Point mutants of a minibinder against a cystatin domain-containing protein

The starting design was an 83-residue minibinder that set two helices and two strands against its target, a cystatin domain-containing protein. All structures and binding changes reported here were computed by a predictive model, not measured.

Target sequence: MSVGRTSEIHKATEEVQHLAEEIRGDLEAKTGRHFPEFKAIEYMTQLVSGINYFVRIQVDDNDYIHVRIFKPLPHTGNKPEVSNYQTSKTKDDSLTYF

Starting design: NEEEQEEEERELERAIRDYTRAIRALRRLLRRYPHGNVTFRMEMEGGVYVENEGPAEELRELLRRVIEELRALRRFLRELRRQ

Here is the predicted structure of the unmutated complex.
């Protein structure tokens, strides 16, 4: 039975920041925005055939986007991709699975 | 080029090590907790934490998929090295 999960939220690392940079252009295109900042703050994950990342990204002062990124395994030849996102997050919002 | 192939090989080797450890950890977890809700947690190389919570049956399916992926990773690395 799947219930509302509570996972540990981790501080973003350089590896998570690099992943965010890989999908920055895709996210800017999807939101129709050019971000003044793009700093990964926190993340959660799920192990799949690859990794689903849920990343809290600061894109401006008190303006965050929560993005779901699928990072495929390297043998697939596929690039990380944005599979979902939530805009208009503030300092009062917390990262969740979505 | 040769530099791109070396980086690709390093990423594959890292994935193989991480998935090998994930298989071991999942087997141990499911042996200890064969029923009910369980939580799988692991730190991958590079400092990335992964976590799955759910019924043991769902984590058994995850284990099967991870085993399949490890086989695919090993096969791909072997083929890459032959080039």
């Amino acid at each position: 039975m799947s219930v509302g999960r509570t996972s540990e939220i981790h501080k973003a690392t350089e590896e998570v920041q690099h992943l965010a940079e890989e999908i920055r252009g895709d996210l800017e295109a999807k939101t129709g925005r050019h971000f003044p900042e793009f700093k990964a703050i926190e993340y959660m994950t799920q192990l799949v055939s690859g990794i689903n990342y849920f990343v809290r990204i600061q894109v401006d002062d008190n303006d965050y986007i929560h993005v779901r990124i699928f990072k495929p395994l390297p043998h697939t030849g596929n690039k990380p991709e944005v599979s979902n996102y939530q805009t208009s997050k503030t300092k009062d919002d917390s990262l969740t699975y979505f | 080029n040769e530099e791109e192939q070396e980086e690709e090989e390093r990423e594959l080797e890292r994935a193989i090590r991480d998935y090998t450890r994930a298989i071991r950890a999942l087997r141990r977890l499911l042996r200890r907790y064969p029923h009910g809700n369980v939580t799988f947690r692991m730190e991958m190389e590079g400092g990335v934490y992964v976590e799955n919570e759910g019924p043991a049956e769902e984590l058994r399916e995850l284990l099967r998929r991870v085993i399949e992926e490890l086989r695919a990773l090993r096969r791909f690395l072997r083929e890459l090295r032959r080039q």

The binder's second strand paired with the target through backbone hydrogen bonds to target Y43 and T45, while binder V48 rested against target E15 and Y53. Binder Y19, F40, N52 and L62 surrounded target L47. On the second helix, binder E69 hydrogen-bonded to target S49 and H75, and binder L73 lay against target P74 and H75.

1. Introduced into a binder loop, G46→S improved the predicted affinity. Like glycine, serine only grazed target E15. Binder V48 gained contact with target Y43 and binder R14 lost its salt bridge to target E15, which did not clearly explain the improvement. This mutant became the working design.

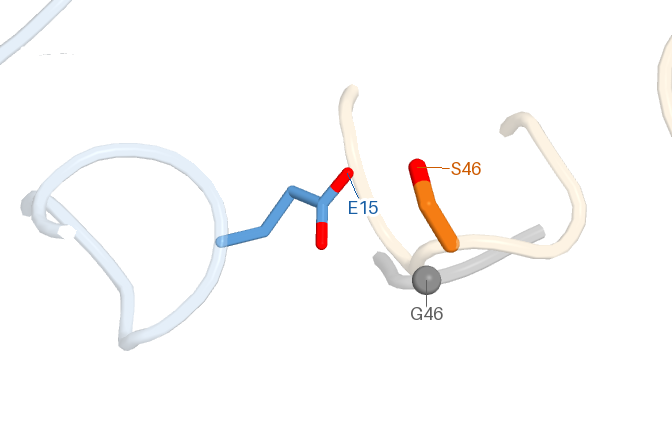
G46→S beside target E15, with the old side chain gray, the new one orange and target residues blue. These views use one predicted model apiece and draw its polar contacts as dashes; the text counts only contacts that most of the models share.

2. Once E69→R was made in the second helix, the binder was predicted to grip far more loosely than the working design. Arginine still touched target S49 and L73 but lacked glutamate's hydrogen bonds to target S49 and H75, suggesting that this site preferred an acidic acceptor.

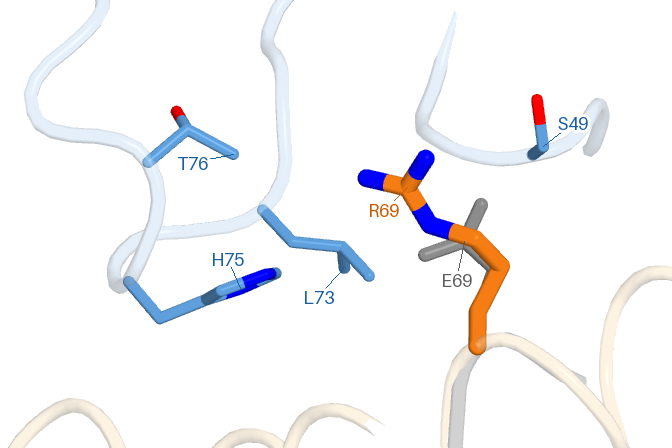
E69→R among target S49, L73 and H75.

3. In the second strand, Y49→L lowered the computed affinity. Leucine kept the backbone bonds and the contact with target H10, although binder V48 parted from target Y43. An aromatic ring may have fitted better against the histidine.

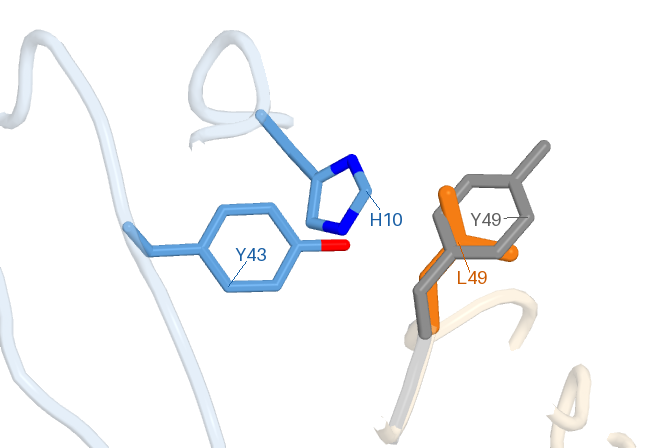
Y49→L with target H10 and Y43.

4. The modelled effect of V48→P on binding was strongly unfavorable. Proline exchanged target E15 and Y43 for target I51, and binder Y49 and E51 lost backbone bonds to target Y43 and T45, respectively. Its constrained ring probably distorted the strand pairing.

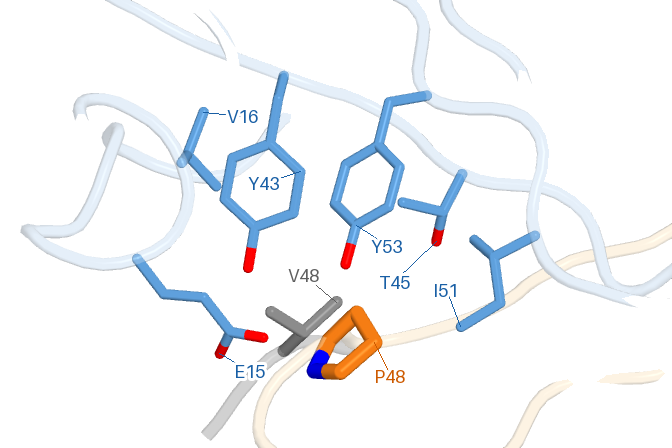
V48→P near target E15, Y43, I51 and Y53.

5. Introduced together, V48→E and Y49→F severely compromised the predicted affinity. The mutant could not be placed reliably on the target, so no contacts could explain the loss or apportion it between the two strand mutations.

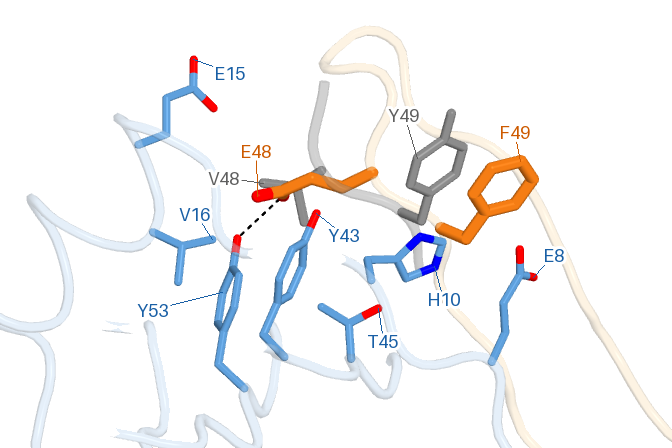
V48→E and Y49→F with target H10, E15, Y43 and Y53.

6. With F40→H in the first strand, the binder was expected to hold the target much more weakly. Phenylalanine had lain against target L47, which histidine scarcely reached. The smaller, more polar ring was presumably a poor cover for this hydrophobic side chain.

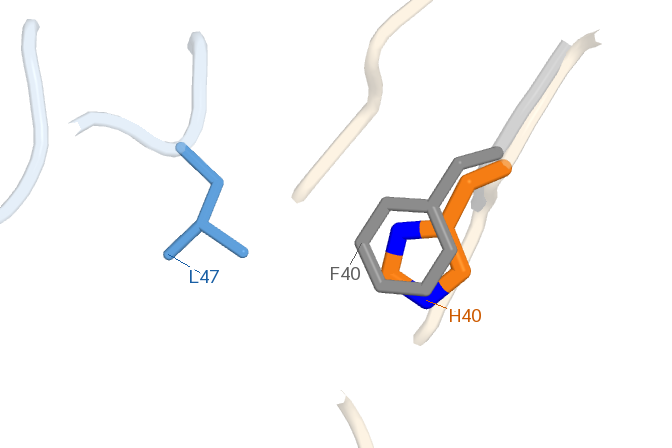
F40→H beside target L47.

7. The pair E51→D and E69→D raised the predicted affinity. In the second strand, D51 hydrogen-bonded to target S7 and kept a bond to the backbone of target E8, despite the nearby like charge. D69 retained its bond to target S49 but lost that to target H75. Neither mutation could be credited alone, and both entered the working design.

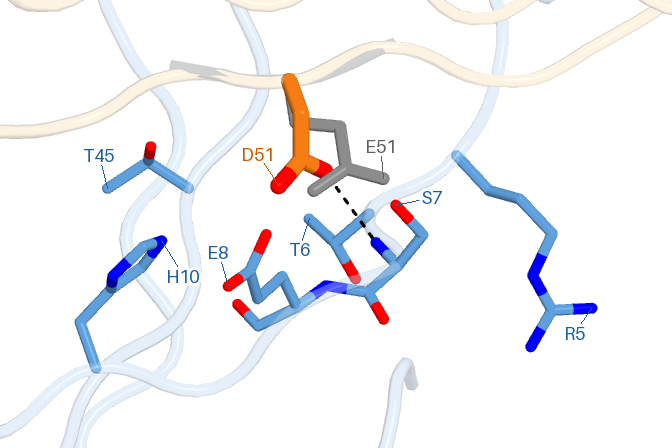
E51→D among target S7, E8 and T45.

8. For L73→W, the computed effect on binding was highly unfavorable. Tryptophan kept target P74 and H75 and added target L73, but binder L12, F40 and V50 lost contact with target H75, L47 and I51, respectively. The bulky ring may have levered the surfaces apart.

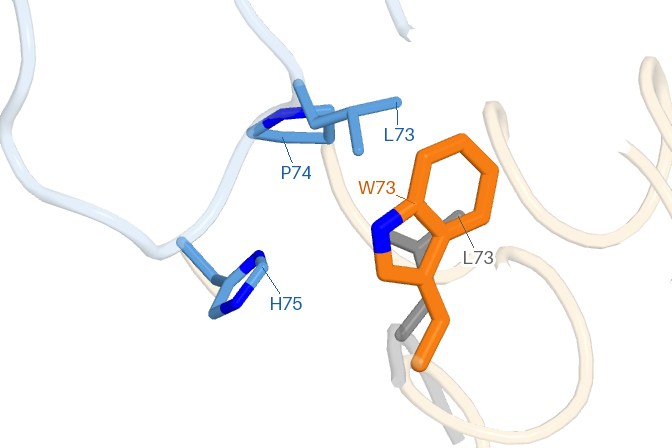
Binder L73→W against target L73, P74 and H75.

9. Placed in the binder together, E53→N and L73→F gave a reduced predicted affinity. N53 touched target R5 without the former backbone pairing, and F73 added contact with target L73. Binder Y19 meanwhile lost its hold on target L47 and V48. Either mutation could have been responsible.

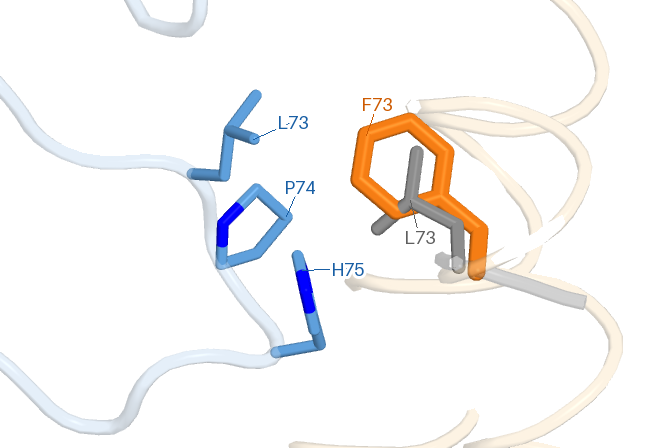
Binder L73→F against target L73, P74 and H75.

10. Once E53→R was made, the modelled grip was about as tight as the working design's. The backbone bond to target R5 disappeared and arginine merely brushed target G4, R5 and E8, so this end of the strand appeared tolerant. The mutation was not retained.

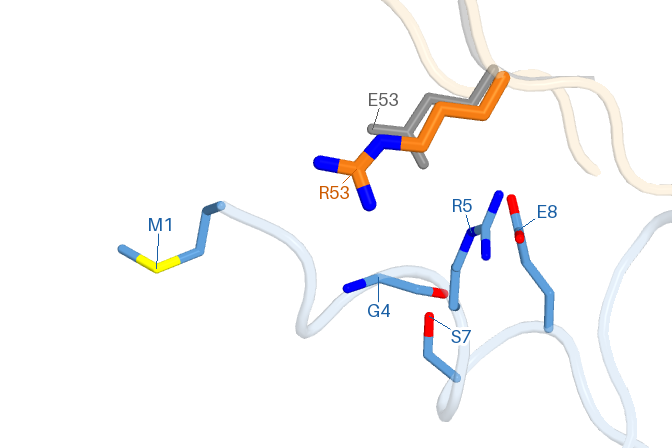
E53→R near target G4, R5 and E8.

11. On its own, V48→E sharply lowered the predicted affinity. Glutamate hydrogen-bonded to target Y53 and the backbone of target V16, but it left target Y43 and brought its charge close to target E15. Repulsion and lost nonpolar contact probably outweighed the new bonds.

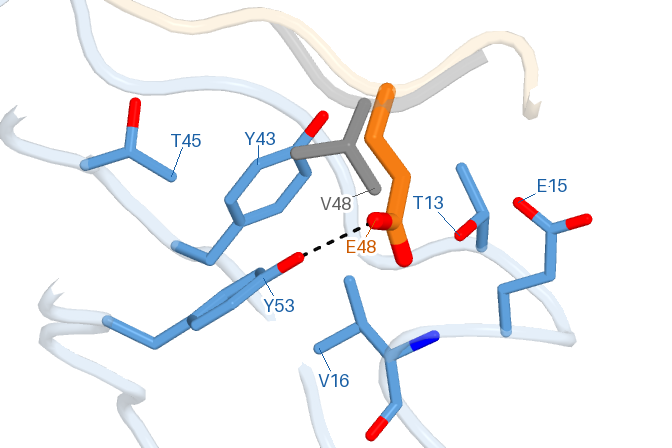
V48→E among target E15, V16, Y43 and Y53.

12. The predicted effect of D51→S on binding was favorable. Serine kept the backbone pairing with target T45 and bonded to target T6, while binder E53 took over target S7 and binder R41 settled against target E8. Removing a negative charge beside that glutamate plausibly helped. S51 was carried into the working design.

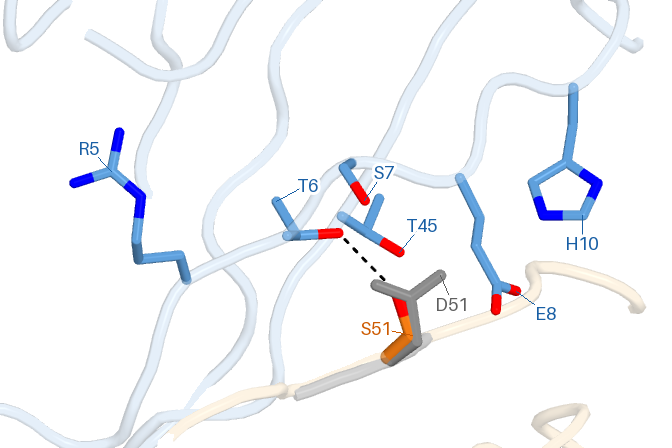
D51→S among target T6, S7, E8 and T45.

13. Introduced into the second helix, E57→I greatly compromised the computed affinity. Glutamate had only skimmed target M1, and isoleucine made no lasting contact. Binder M44 left target I51 and the backbone bonds of binder S51 shifted, but the contacts did not readily explain so large a loss.

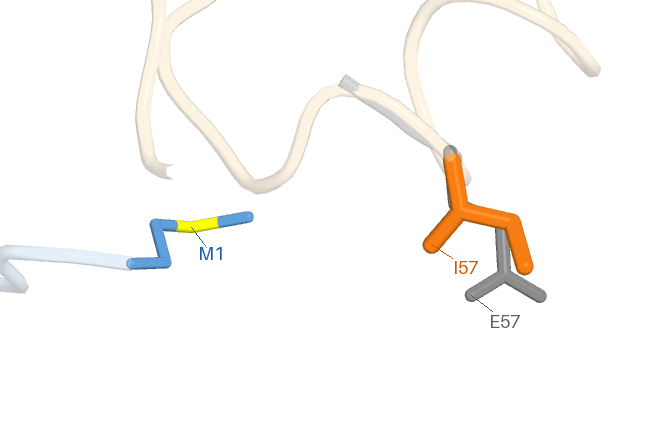
E57→I near target M1.

14. With Y19→W in the first helix, the binder was predicted to hold on about as firmly as before. Tryptophan gave up hydrogen bonds to the backbone of target V48 and G50 but lay against target L47, G50 and L73, its broader surface perhaps compensating. The working design kept tyrosine.

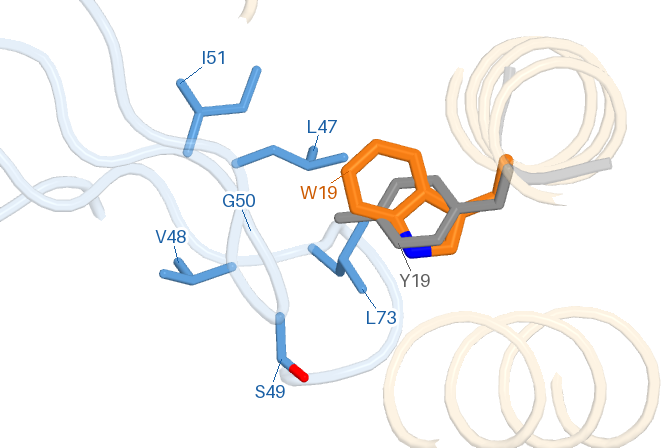
Y19→W among target L47, V48, G50 and L73.

15. In the second helix, E61→I left the modelled affinity essentially unchanged. Isoleucine stayed on target M1 but lost target V3, and binder R65 moved from those residues to target S49. These contacts with the target's N-terminus seemed replaceable, and the mutation was not adopted.

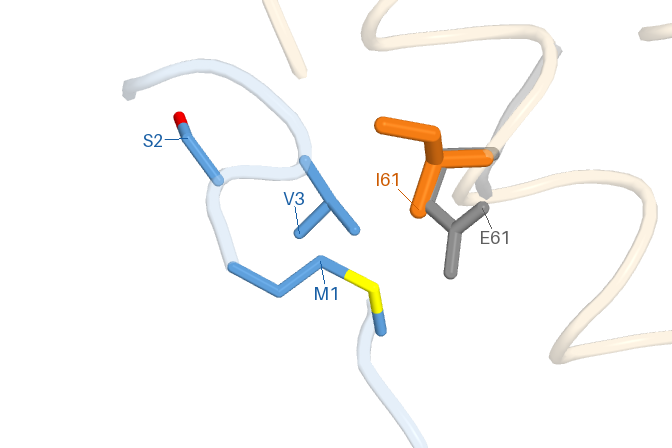
E61→I beside target M1, S2 and V3.

16. The computed effect of E58→Q on binding was negligible. Glutamine remained against target S2 and V3 without glutamate's hydrogen bonds to target S2 and G4, which apparently contributed little. The working design was unchanged.

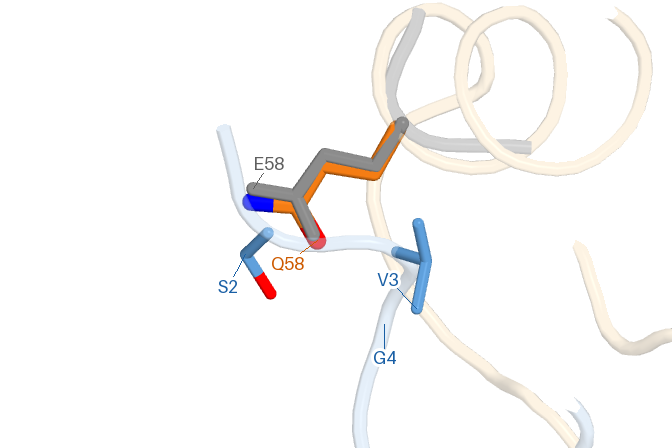
E58→Q beside target S2, V3 and G4.

17. Introduced into the second strand, S51→H weakened the predicted affinity. Histidine lost the bonds to target T6 and leaned on target E8, whose salt bridge with binder R41 disappeared. The ring was probably too large to reproduce serine's arrangement.

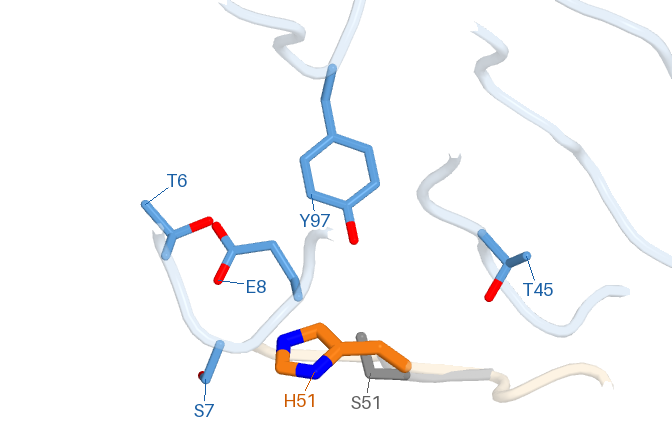
S51→H among target T6, E8 and T45.

18. Once N52→Q and L73→M were made, the expected grip was far looser than the working design's. Q52 kept a bond to the backbone of target L47 but lost the bond to target V3 and the close fit against target Q46 and L47. M73 exchanged target P74 for target L73. Their contributions could not be separated.

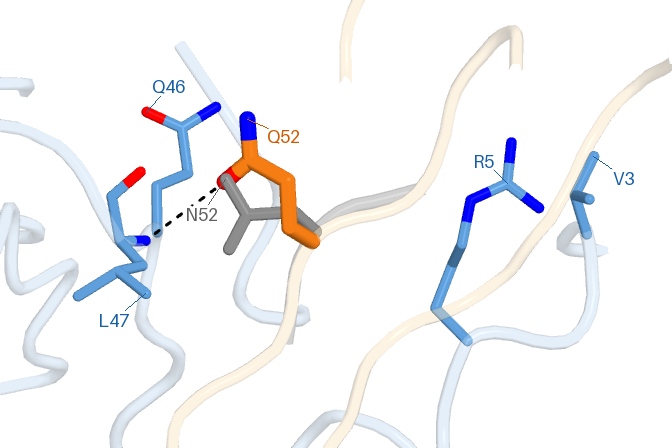
N52→Q near target V3, Q46 and L47.

19. The mutation S51→V markedly lowered the predicted affinity. Valine rested on target E8 without bonding to target T6, and binder E53 and E58 lost hydrogen bonds to target S7 and S2, respectively. Taken with the other residues tried here, this suggested a need for a side chain both small and polar.

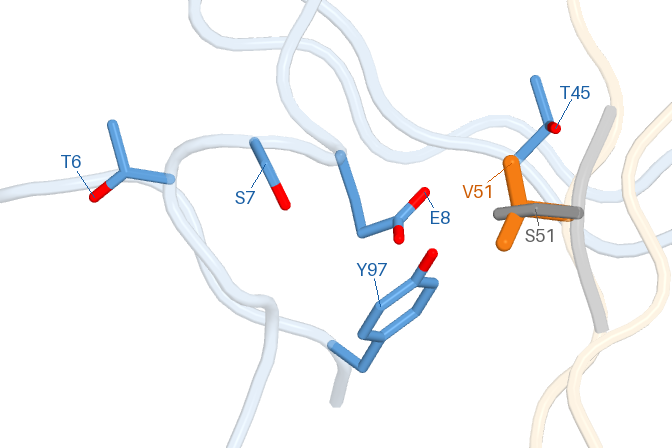
S51→V among target T6, S7, E8 and T45.

The best design overall was mutant 12, which differed from the start by G46→S, E51→S and E69→D. It had a confidently modelled interface and was predicted to bind far better than the starting design.

Final design: NEEEQEEEERELERAIRDYTRAIRALRRLLRRYPHGNVTFRMEMESGVYVSNEGPAEELRELLRRVIEDLRALRRFLRELRRQ

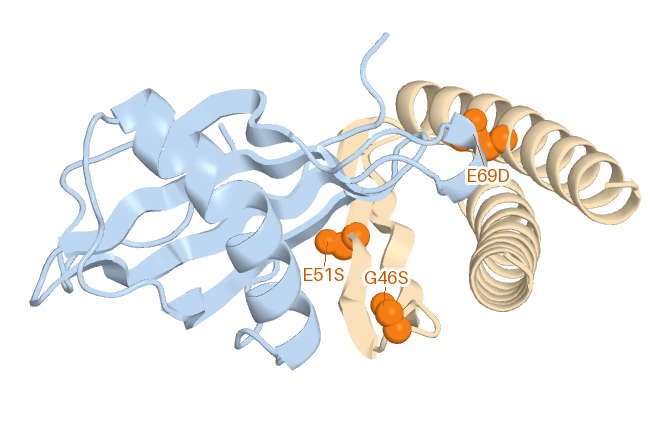
The final complex, with the target pale blue, the binder pale orange and side chains that differ from the start as orange spheres.

Overall, the predictions favored a binder that paired a strand with target Y43 and T45 and covered the neighboring nonpolar surface. Along that binder strand they preferred valine at 48, tyrosine over leucine at 49, and a small, uncharged hydrogen-bonding residue at 51, with serine over glycine at 46 in the preceding loop. Target L47 was best covered by phenylalanine at binder position 40 and either tyrosine or tryptophan at 19. In the binder's second helix, they favored an acid at 69 facing target S49, leucine at 73 against target P74 and H75, and, for unclear reasons, glutamate at 57. Binder positions 53, 58 and 61 tolerated the single mutations tried. The predictions argued against proline or an acid at 48, histidine at 40, valine or histidine at 51, arginine at 69, and the bulk of tryptophan at 73.